The target is a SEL1-like repeat protein from Bradyrhizobium.

Target sequence: MPAIRLFRPLAETGNAKAQHLVGVMYRKGQGVARNSARAFMWLSLAARRGDARAKAELQQVSQAMSPQEISQAGEMVQTCEASNYRACEY

Starting nanobody, numbered sequentially along the chain: EVQLVESGGGLVQPGGSLRLSCAASDYISSLLLMGWYRQAPGKGREFVAAINSGGRTSYADSVKGRFTISRDNSKNTVYLQMNSLRAEDTAVYYCAALSFSGGRFRYWGQGTQVTVSS

Structure prediction before any mutation:
């Protein structure tokens, strides 16, 4: 079973460490296909909850993304937070 | 909280130029994205240009080749150089930023009026 299946439910409860780990898995393609927008989203959620490692990694991810990709991923962050982490991966 | 203050708007003739400035209360090197939007009377707010923290830019098709977004970290300011202005560029121009710190994810300035008229 890929590790992301173990940690995504915790991330969806608002657990910042799990959110950071899921974001890293999308950034590096660990157990899932590499996905910068989802990495950006999960790392942003973790950073907003105070995770310092997520904050540093978010800067690196965002520099590799186009402005349109960043703007779209920002909408994903807002949707995810507004749903209390129930509507995060559309 | 991130505060954004636009300046540099005004009245200009068709074919003229203006440079808009957006000063930020947070270091612009730490903002995920900064950009410009505009809103003409009776229309929705539309994207104009954006620049990420690494310097990558994007432009709306309607302004490509005429407008240039740039940043100056030493002045903590993002600029929009607008050349070859047309009547359809008349709008209130808003600076926008994305930040992971603060209470909101997206922040807006108050806007600066650009009027292109003979």
């Amino acid at each position: 079973m890929p590790a992301i299946r173990l940690f995504r439910p915790l991330a969806e409860t608002g657990n910042a460490k799990a959110q950071h780990l899921v974001g890293v898995m999308y950034r590096k393609g660990q157990g899932v296909a590499r996905n910068s927008a989802r990495a950006f989203m999960w790392l942003s959620l973790a950073a907003r909850r105070g995770d310092a490692r997520a904050k540093a990694e978010l800067q690196q991810v965002s520099q590799a993304m186009s402005p349109q990709e960043i703007s779209q991923a920002g909408e994903m962050v807002q949707t995810c937070e507004a749903s209390n982490y129930r509507a995060c991966e559309y | 909280e991130v505060q954004l203050v636009e300046s540099g708007g005004g009245l200009v003739q068709p074919g003229g130029s203006l440079r808009l400035s957006c000063a930020a209360s947070d270091y612009i090197s730490s903002l995920l994205l900064m950009g410009w939007y505009r809103q003409a009377p009776g229309k929705g707010r539309e994207f104009v240009a954006a620049i990420n923290s690494g310097g990558r830019t994007s432009y709306a098709d309607s302004v490509k080749g005429r407008f240039t977004i740039s940043r100056d970290n030493s002045k903590n300011t993002v600029y929009l150089q607008m050349n070859s202005l047309r009547a359809e560029d008349t709008a209130v121009y808003y600076c926008a930023a994305l930040s992971f710190s603060g209470g909101r994810f997206r922040y807006w300035g108050q806007g600066t009026q650009v009027t292109v008229s003979s």

All structures and binding outcomes here are computed predictions, not laboratory measurements.

Will the target be bound less tightly after R56Y?

Result: No, predicted binding is about equal. In the nanobody's CDR2, R56 hydrogen-bonds to the backbone of target A64 and rests against S66. Tyrosine gives up that bond but lies along target M65, S66 and P67, apparently an even trade. The starting design remains the baseline.

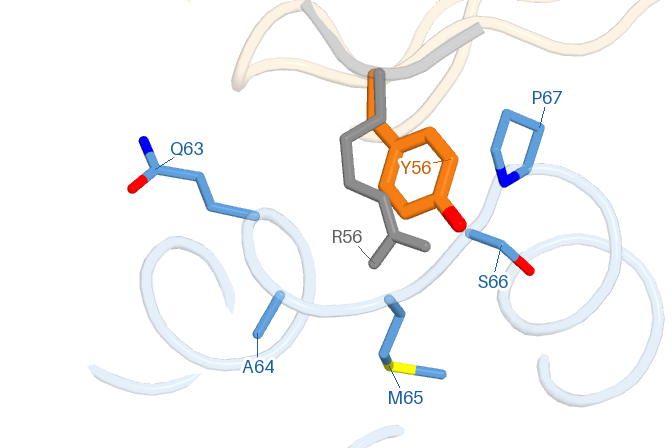
R56Y near target Q63 to P67, with the old side chain gray, the new one orange and target residues blue. These views use one predicted model apiece and draw its polar contacts as dashes; the discussion ignores those that don't recur across predictions.

Does F100S improve the fit with the target?

Result: Yes, predicted binding improves. F100 in CDR3 sits against target A47, K55 and L58, while serine only grazes that patch. Lost contact does not explain a gain, though a bulky ring may have been awkward here. F100S enters the baseline.

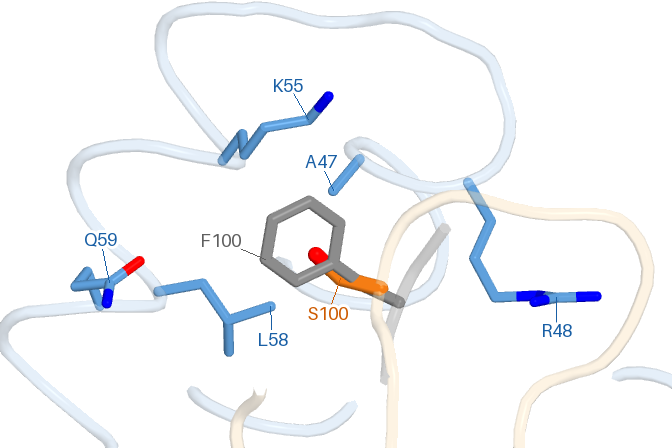
F100S beside target A47, R48, K55, L58 and Q59.

Can the S101Y variant out-bind the baseline?

Result: No, it is predicted to fall short. S101 in CDR3 hardly reaches target K55, whereas tyrosine both presses against the lysine and hydrogen-bonds to it. The added contacts do not account for the decline, and serine stays.

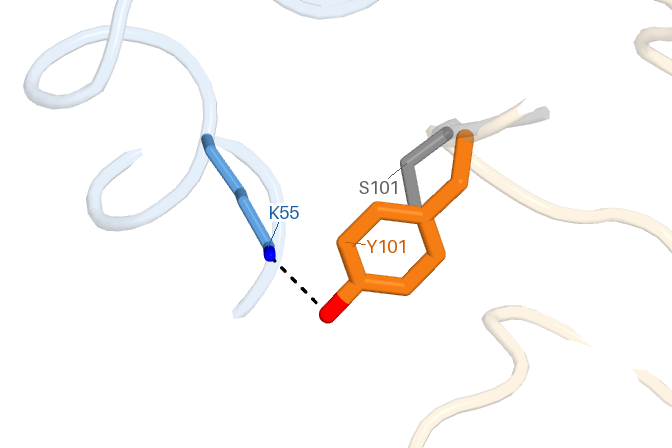
S101Y beside target K55.

Does A50G improve or worsen binding?

Result: It improves it in the prediction. Both alanine and glycine at this CDR2 position only brush target P67, but the nanobody's framework residue F47 now settles against target P67, Q68 and S71. Removing the methyl group may let this face of the nanobody sit closer. A50G is carried forward.

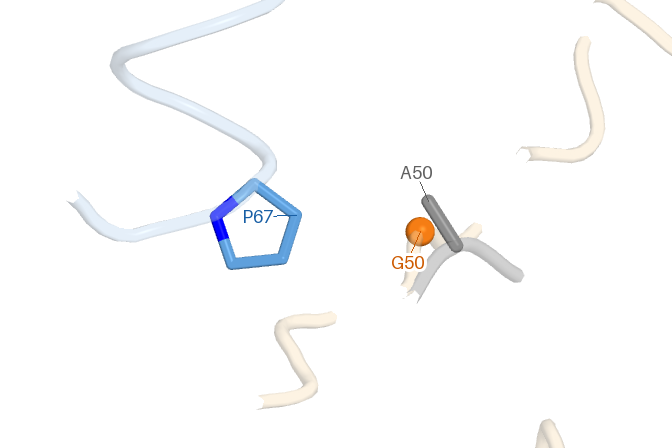
A50G beside target P67.

How would L33I change the interaction?

Result: It would weaken it sharply, by prediction. L33 in CDR1 fits against P67, I70 and S71 on a target helix. Isoleucine loses S71, the nanobody's F47 loses P67, and its S30 and S58 each lose a hydrogen bond. Isoleucine is just as hydrophobic but branches nearer the backbone, so shape probably matters. Leucine stays.

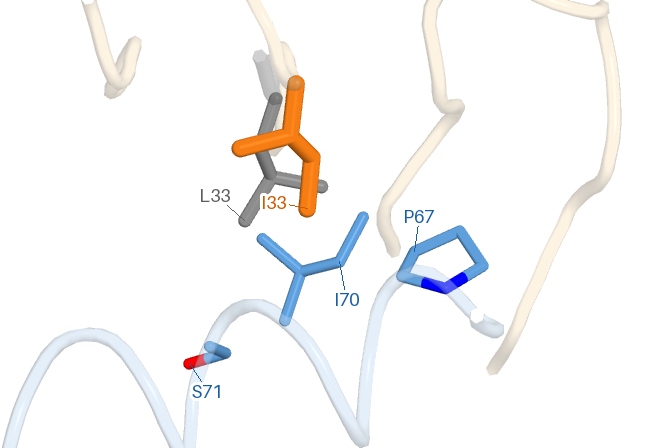
L33I against target P67, I70 and S71.

Will the target be held less tightly after I51K/S53M/G103A?

Result: No, the modelled binding is much the same. In CDR2, position 51 stays marginal to target P67, and methionine at 53 swaps hydrogen bonds with target Q59 and Q63 for packing against Q59. In CDR3, A103 and G102 gain backbone hydrogen bonds with target R48, while the nanobody's S30 and N52 each lose a bond. These shifts may cancel, and the baseline is unchanged.

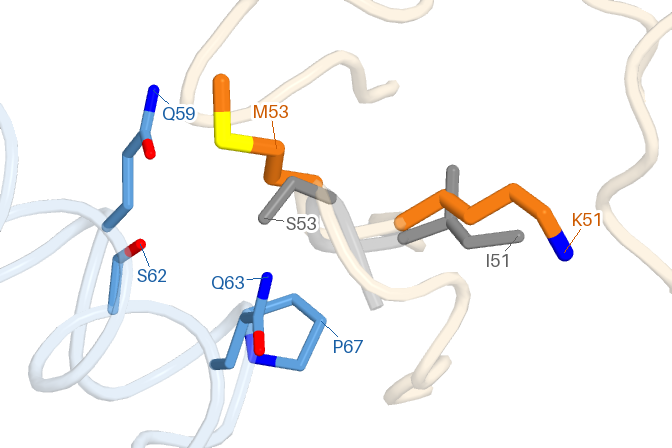
S53M and I51K with target Q59, S62, Q63 and P67.

Does R56M make for a better interface?

Result: No, predicted binding is essentially unchanged. Methionine keeps contact with target S66 and P67 but loses M65 and the hydrogen bond to A64. As with tyrosine, the arginine's charge and bond look dispensable. The baseline keeps R56.

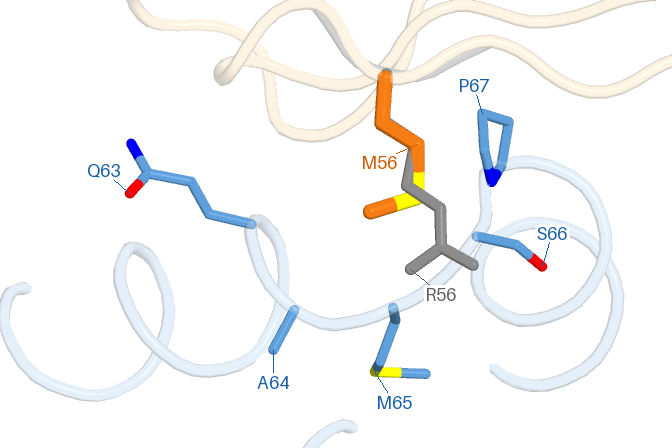
R56M alongside target Q63 to P67.

Can L33H beat the baseline?

Result: No, it falls far short in the prediction. Histidine still touches target P67 and I70, and adds a hydrogen bond to the P67 backbone. Like isoleucine, however, it loses S71, and the nanobody's S30, N52 and S53 lose bonds to target Q59 or Q63. Leucine's fit seems to position its neighbours too, and it is retained.

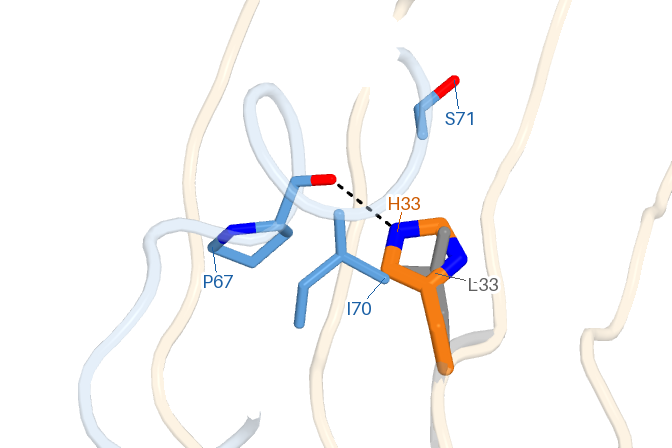
L33H against target P67, I70 and S71.

Is Y59Q/S101E a help or a hindrance to binding?

Result: A help, as computed. Position 59, in CDR2, only skims target Q68 before and after, and the same holds for position 101 and target K55. Glutamate puts a negative charge near that lysine, which could be favorable, but neither mutation is tested alone. Both join the baseline.

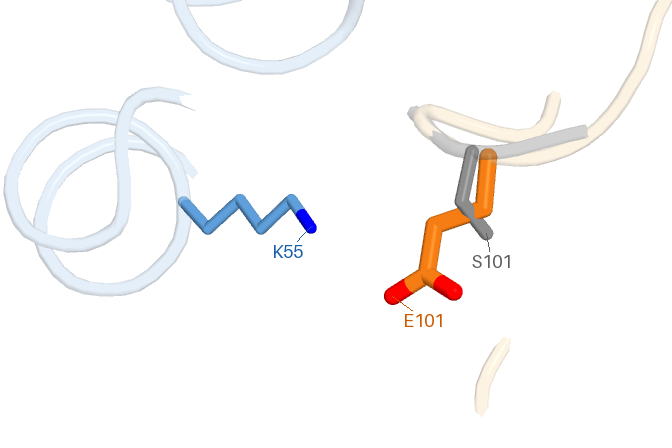
S101E beside target K55.

What would M34V/G54A/R106S do to the interaction?

Result: It is predicted to strengthen it. Position 34 in CDR1 has no stable target contact either way. Alanine at 54 in CDR2 rests against target Q63, which glycine scarcely reached. Serine at 106 in CDR3 gives up arginine's salt bridge to target E75, its hydrogen bond to the S71 backbone and most of its contact with Q78. Those contacts appear expendable, though the gain cannot be assigned to one mutation. All three are kept.

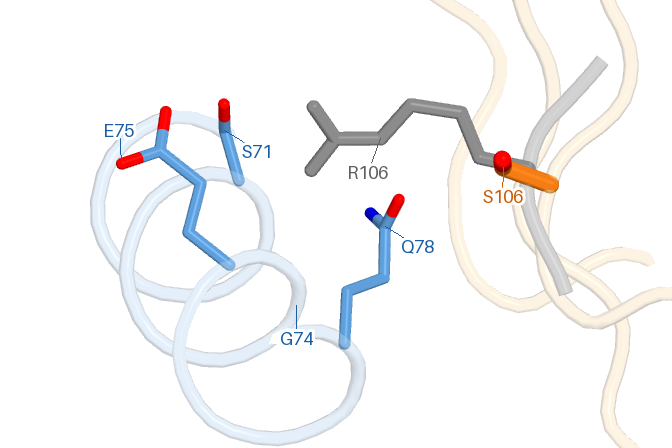
R106S near target S71, G74, E75 and Q78.

Will S58D loosen the hold on the target?

Result: No, the predicted hold is about as tight. S58 in CDR2 touches target P67 and hydrogen-bonds to the Q68 backbone. Aspartate loses the bond but lies against both residues, which may compensate. The baseline stands.

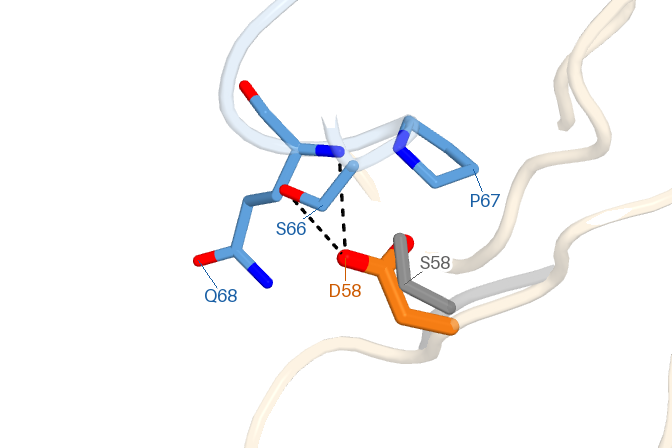
S58D beside target S66, P67 and Q68.

Does L33I/G50R/S58A improve complementarity?

Result: No, predicted binding worsens greatly. The variant has no reliable docked arrangement, so its contacts cannot be read. All three nanobody positions previously faced target P67. L33I was already very costly alone, and arginine may crowd the space left by glycine, but their shares cannot be separated. None is adopted.

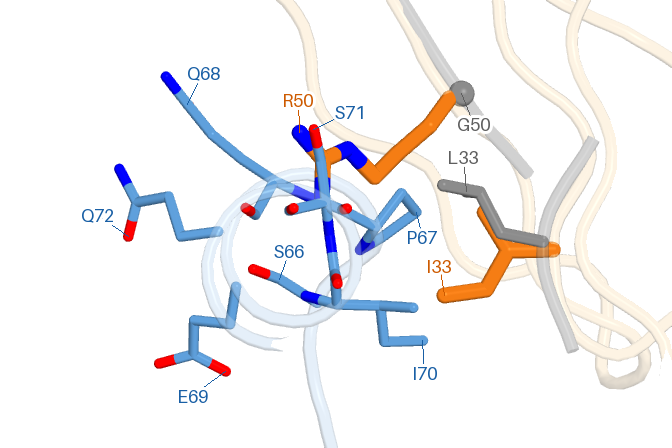
L33I and G50R, laid onto the earlier design's pose, with target S66 to Q72.

Can the L32F variant bind more tightly than the baseline?

Result: No, it is expected to bind less tightly. L32 in CDR1 nestles against the target's hydrophobic F40 and L58. Phenylalanine keeps both and also reaches S62. The contact list shows no loss, so the larger, stiffer ring may simply fit less comfortably. Leucine stays.

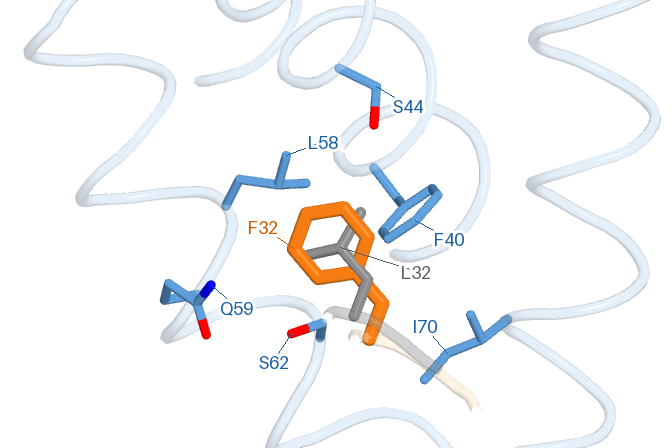
L32F among target F40, S44, L58, Q59, S62 and I70.

Does L32F/S53R raise or lower affinity?

Result: It lowers predicted affinity. F32 again meets target F40 and L58, while arginine at 53 hydrogen-bonds to target Q59 in place of Q63. The nanobody's N52 loses its bonds to the S62 and Q63 backbone, and A54 loses Q63. Since L32F alone is also unfavorable, arginine's own effect is unclear. The baseline holds.

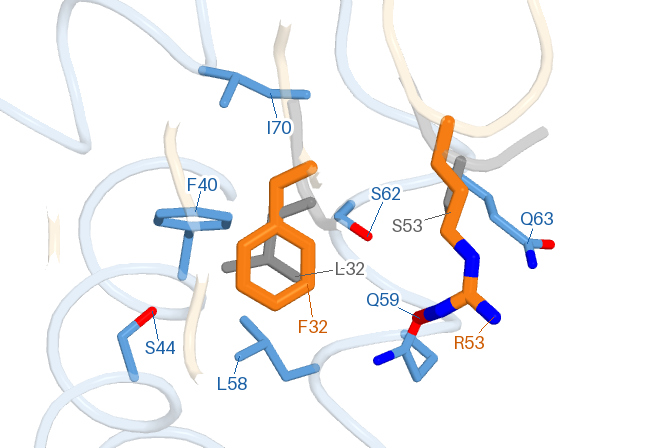
L32F and S53R with target F40, L58, Q59, S62, Q63 and nearby residues.

How would L32V/S53W/S58D affect the interaction?

Result: It would weaken it greatly, according to the prediction. The shorter valine keeps target F40 and touches S62 but loses L58. Tryptophan lies against target Q59 and Q63 without serine's hydrogen bond, and aspartate keeps only P67. The nanobody's F105 also loses target S44. S58D was neutral alone, which points toward the other two mutations or their combination. The variant is set aside.

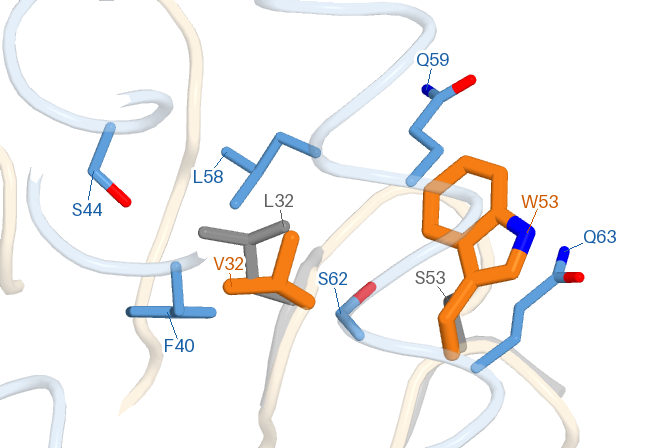
L32V and S53W with target F40, S44, L58, Q59, S62 and Q63.

Will binding be weaker after R56H?

Result: No, it is modelled as roughly equal. Histidine hydrogen-bonds to the backbone of target Q63 in place of A64, and no longer rests on M65 and S66. This position seems to accept quite different side chains. R56 remains in the baseline.

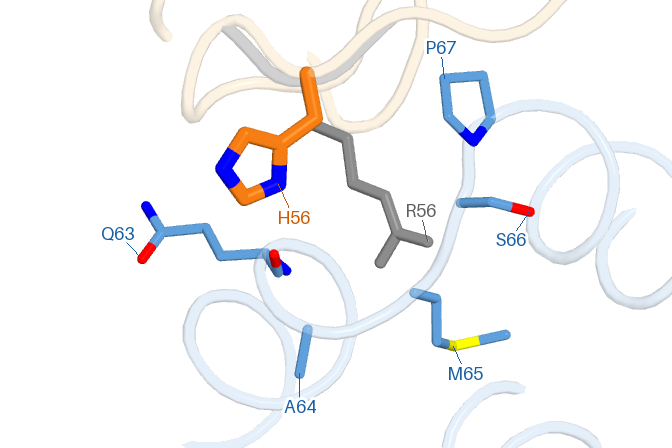
R56H alongside target Q63 to P67.

Does S53G give a better match to the target?

Result: No, predicted binding is about the same. Glycine removes the serine's hydrogen bond to target Q63 and makes no lasting contact of its own, suggesting that the bond contributes little. Serine stays.

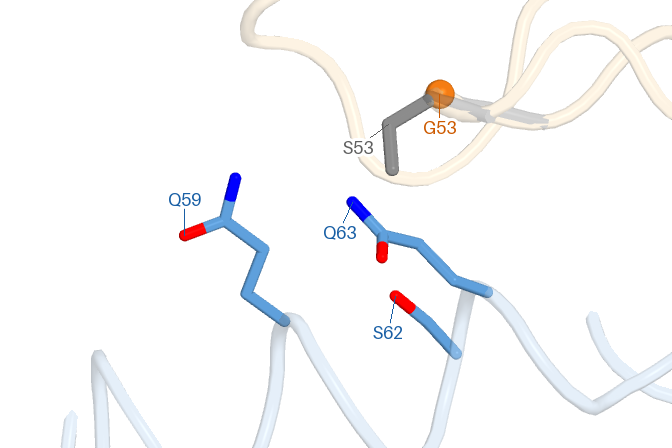
S53G near target Q59, S62 and Q63.

The best design overall carries M34V/A50G/G54A/Y59Q/F100S/S101E/R106S. It is predicted to bind far better than the starting nanobody, with a confidently modelled interface.

Final sequence: EVQLVESGGGLVQPGGSLRLSCAASDYISSLLLVGWYRQAPGKGREFVAGINSAGRTSQADSVKGRFTISRDNSKNTVYLQMNSLRAEDTAVYYCAALSSEGGRFSYWGQGTQVTVSS

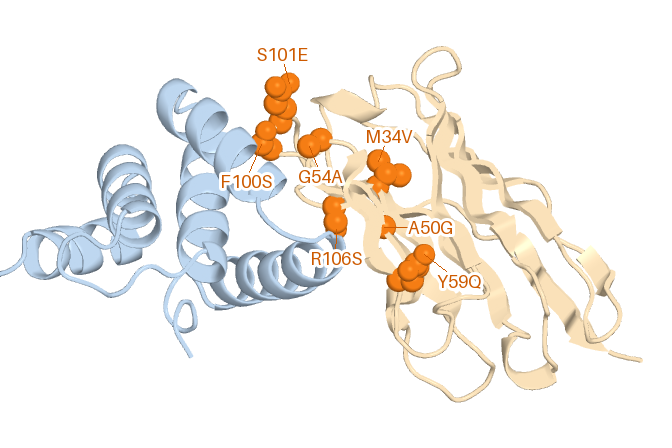
The final complex, with the target pale blue, the nanobody pale orange and the side chains that differ from the start as orange spheres.

The predictions favor a binder that covers this target's hydrophobic patches with closely fitting side chains. Leucine is preferred at nanobody position 33, against target P67, I70 and S71, and at position 32, against target F40 and L58. In the final model, the nanobody's aromatic F47 covers target P67, Q68 and S71, while its F105 spans target F40, S44, R48, G74, V77 and Q78. Neither aromatic was mutated, so their importance is inferred from contacts.

Around these, the predictions favor small residues: glycine over alanine at 50, and serine over phenylalanine at 100. Polar contacts complete the modelled interface. The nanobody's N52 bonds to the backbone of target S62, Q63 and M65, Y37 to target S71, and R104 through a backbone bond to target R48. E101 forms a salt bridge with target K55 in the final model, though its separate benefit is untested. Positions 56 and 58 look tolerant, and 53 can do without its side chain.

The predictions argue against isoleucine or histidine at 33 and against aromatic rings at 32, 100 and 101. They also caution against judging a mutation by added contacts, since Y101 and F32 both touch more of the target yet are predicted to bind less well.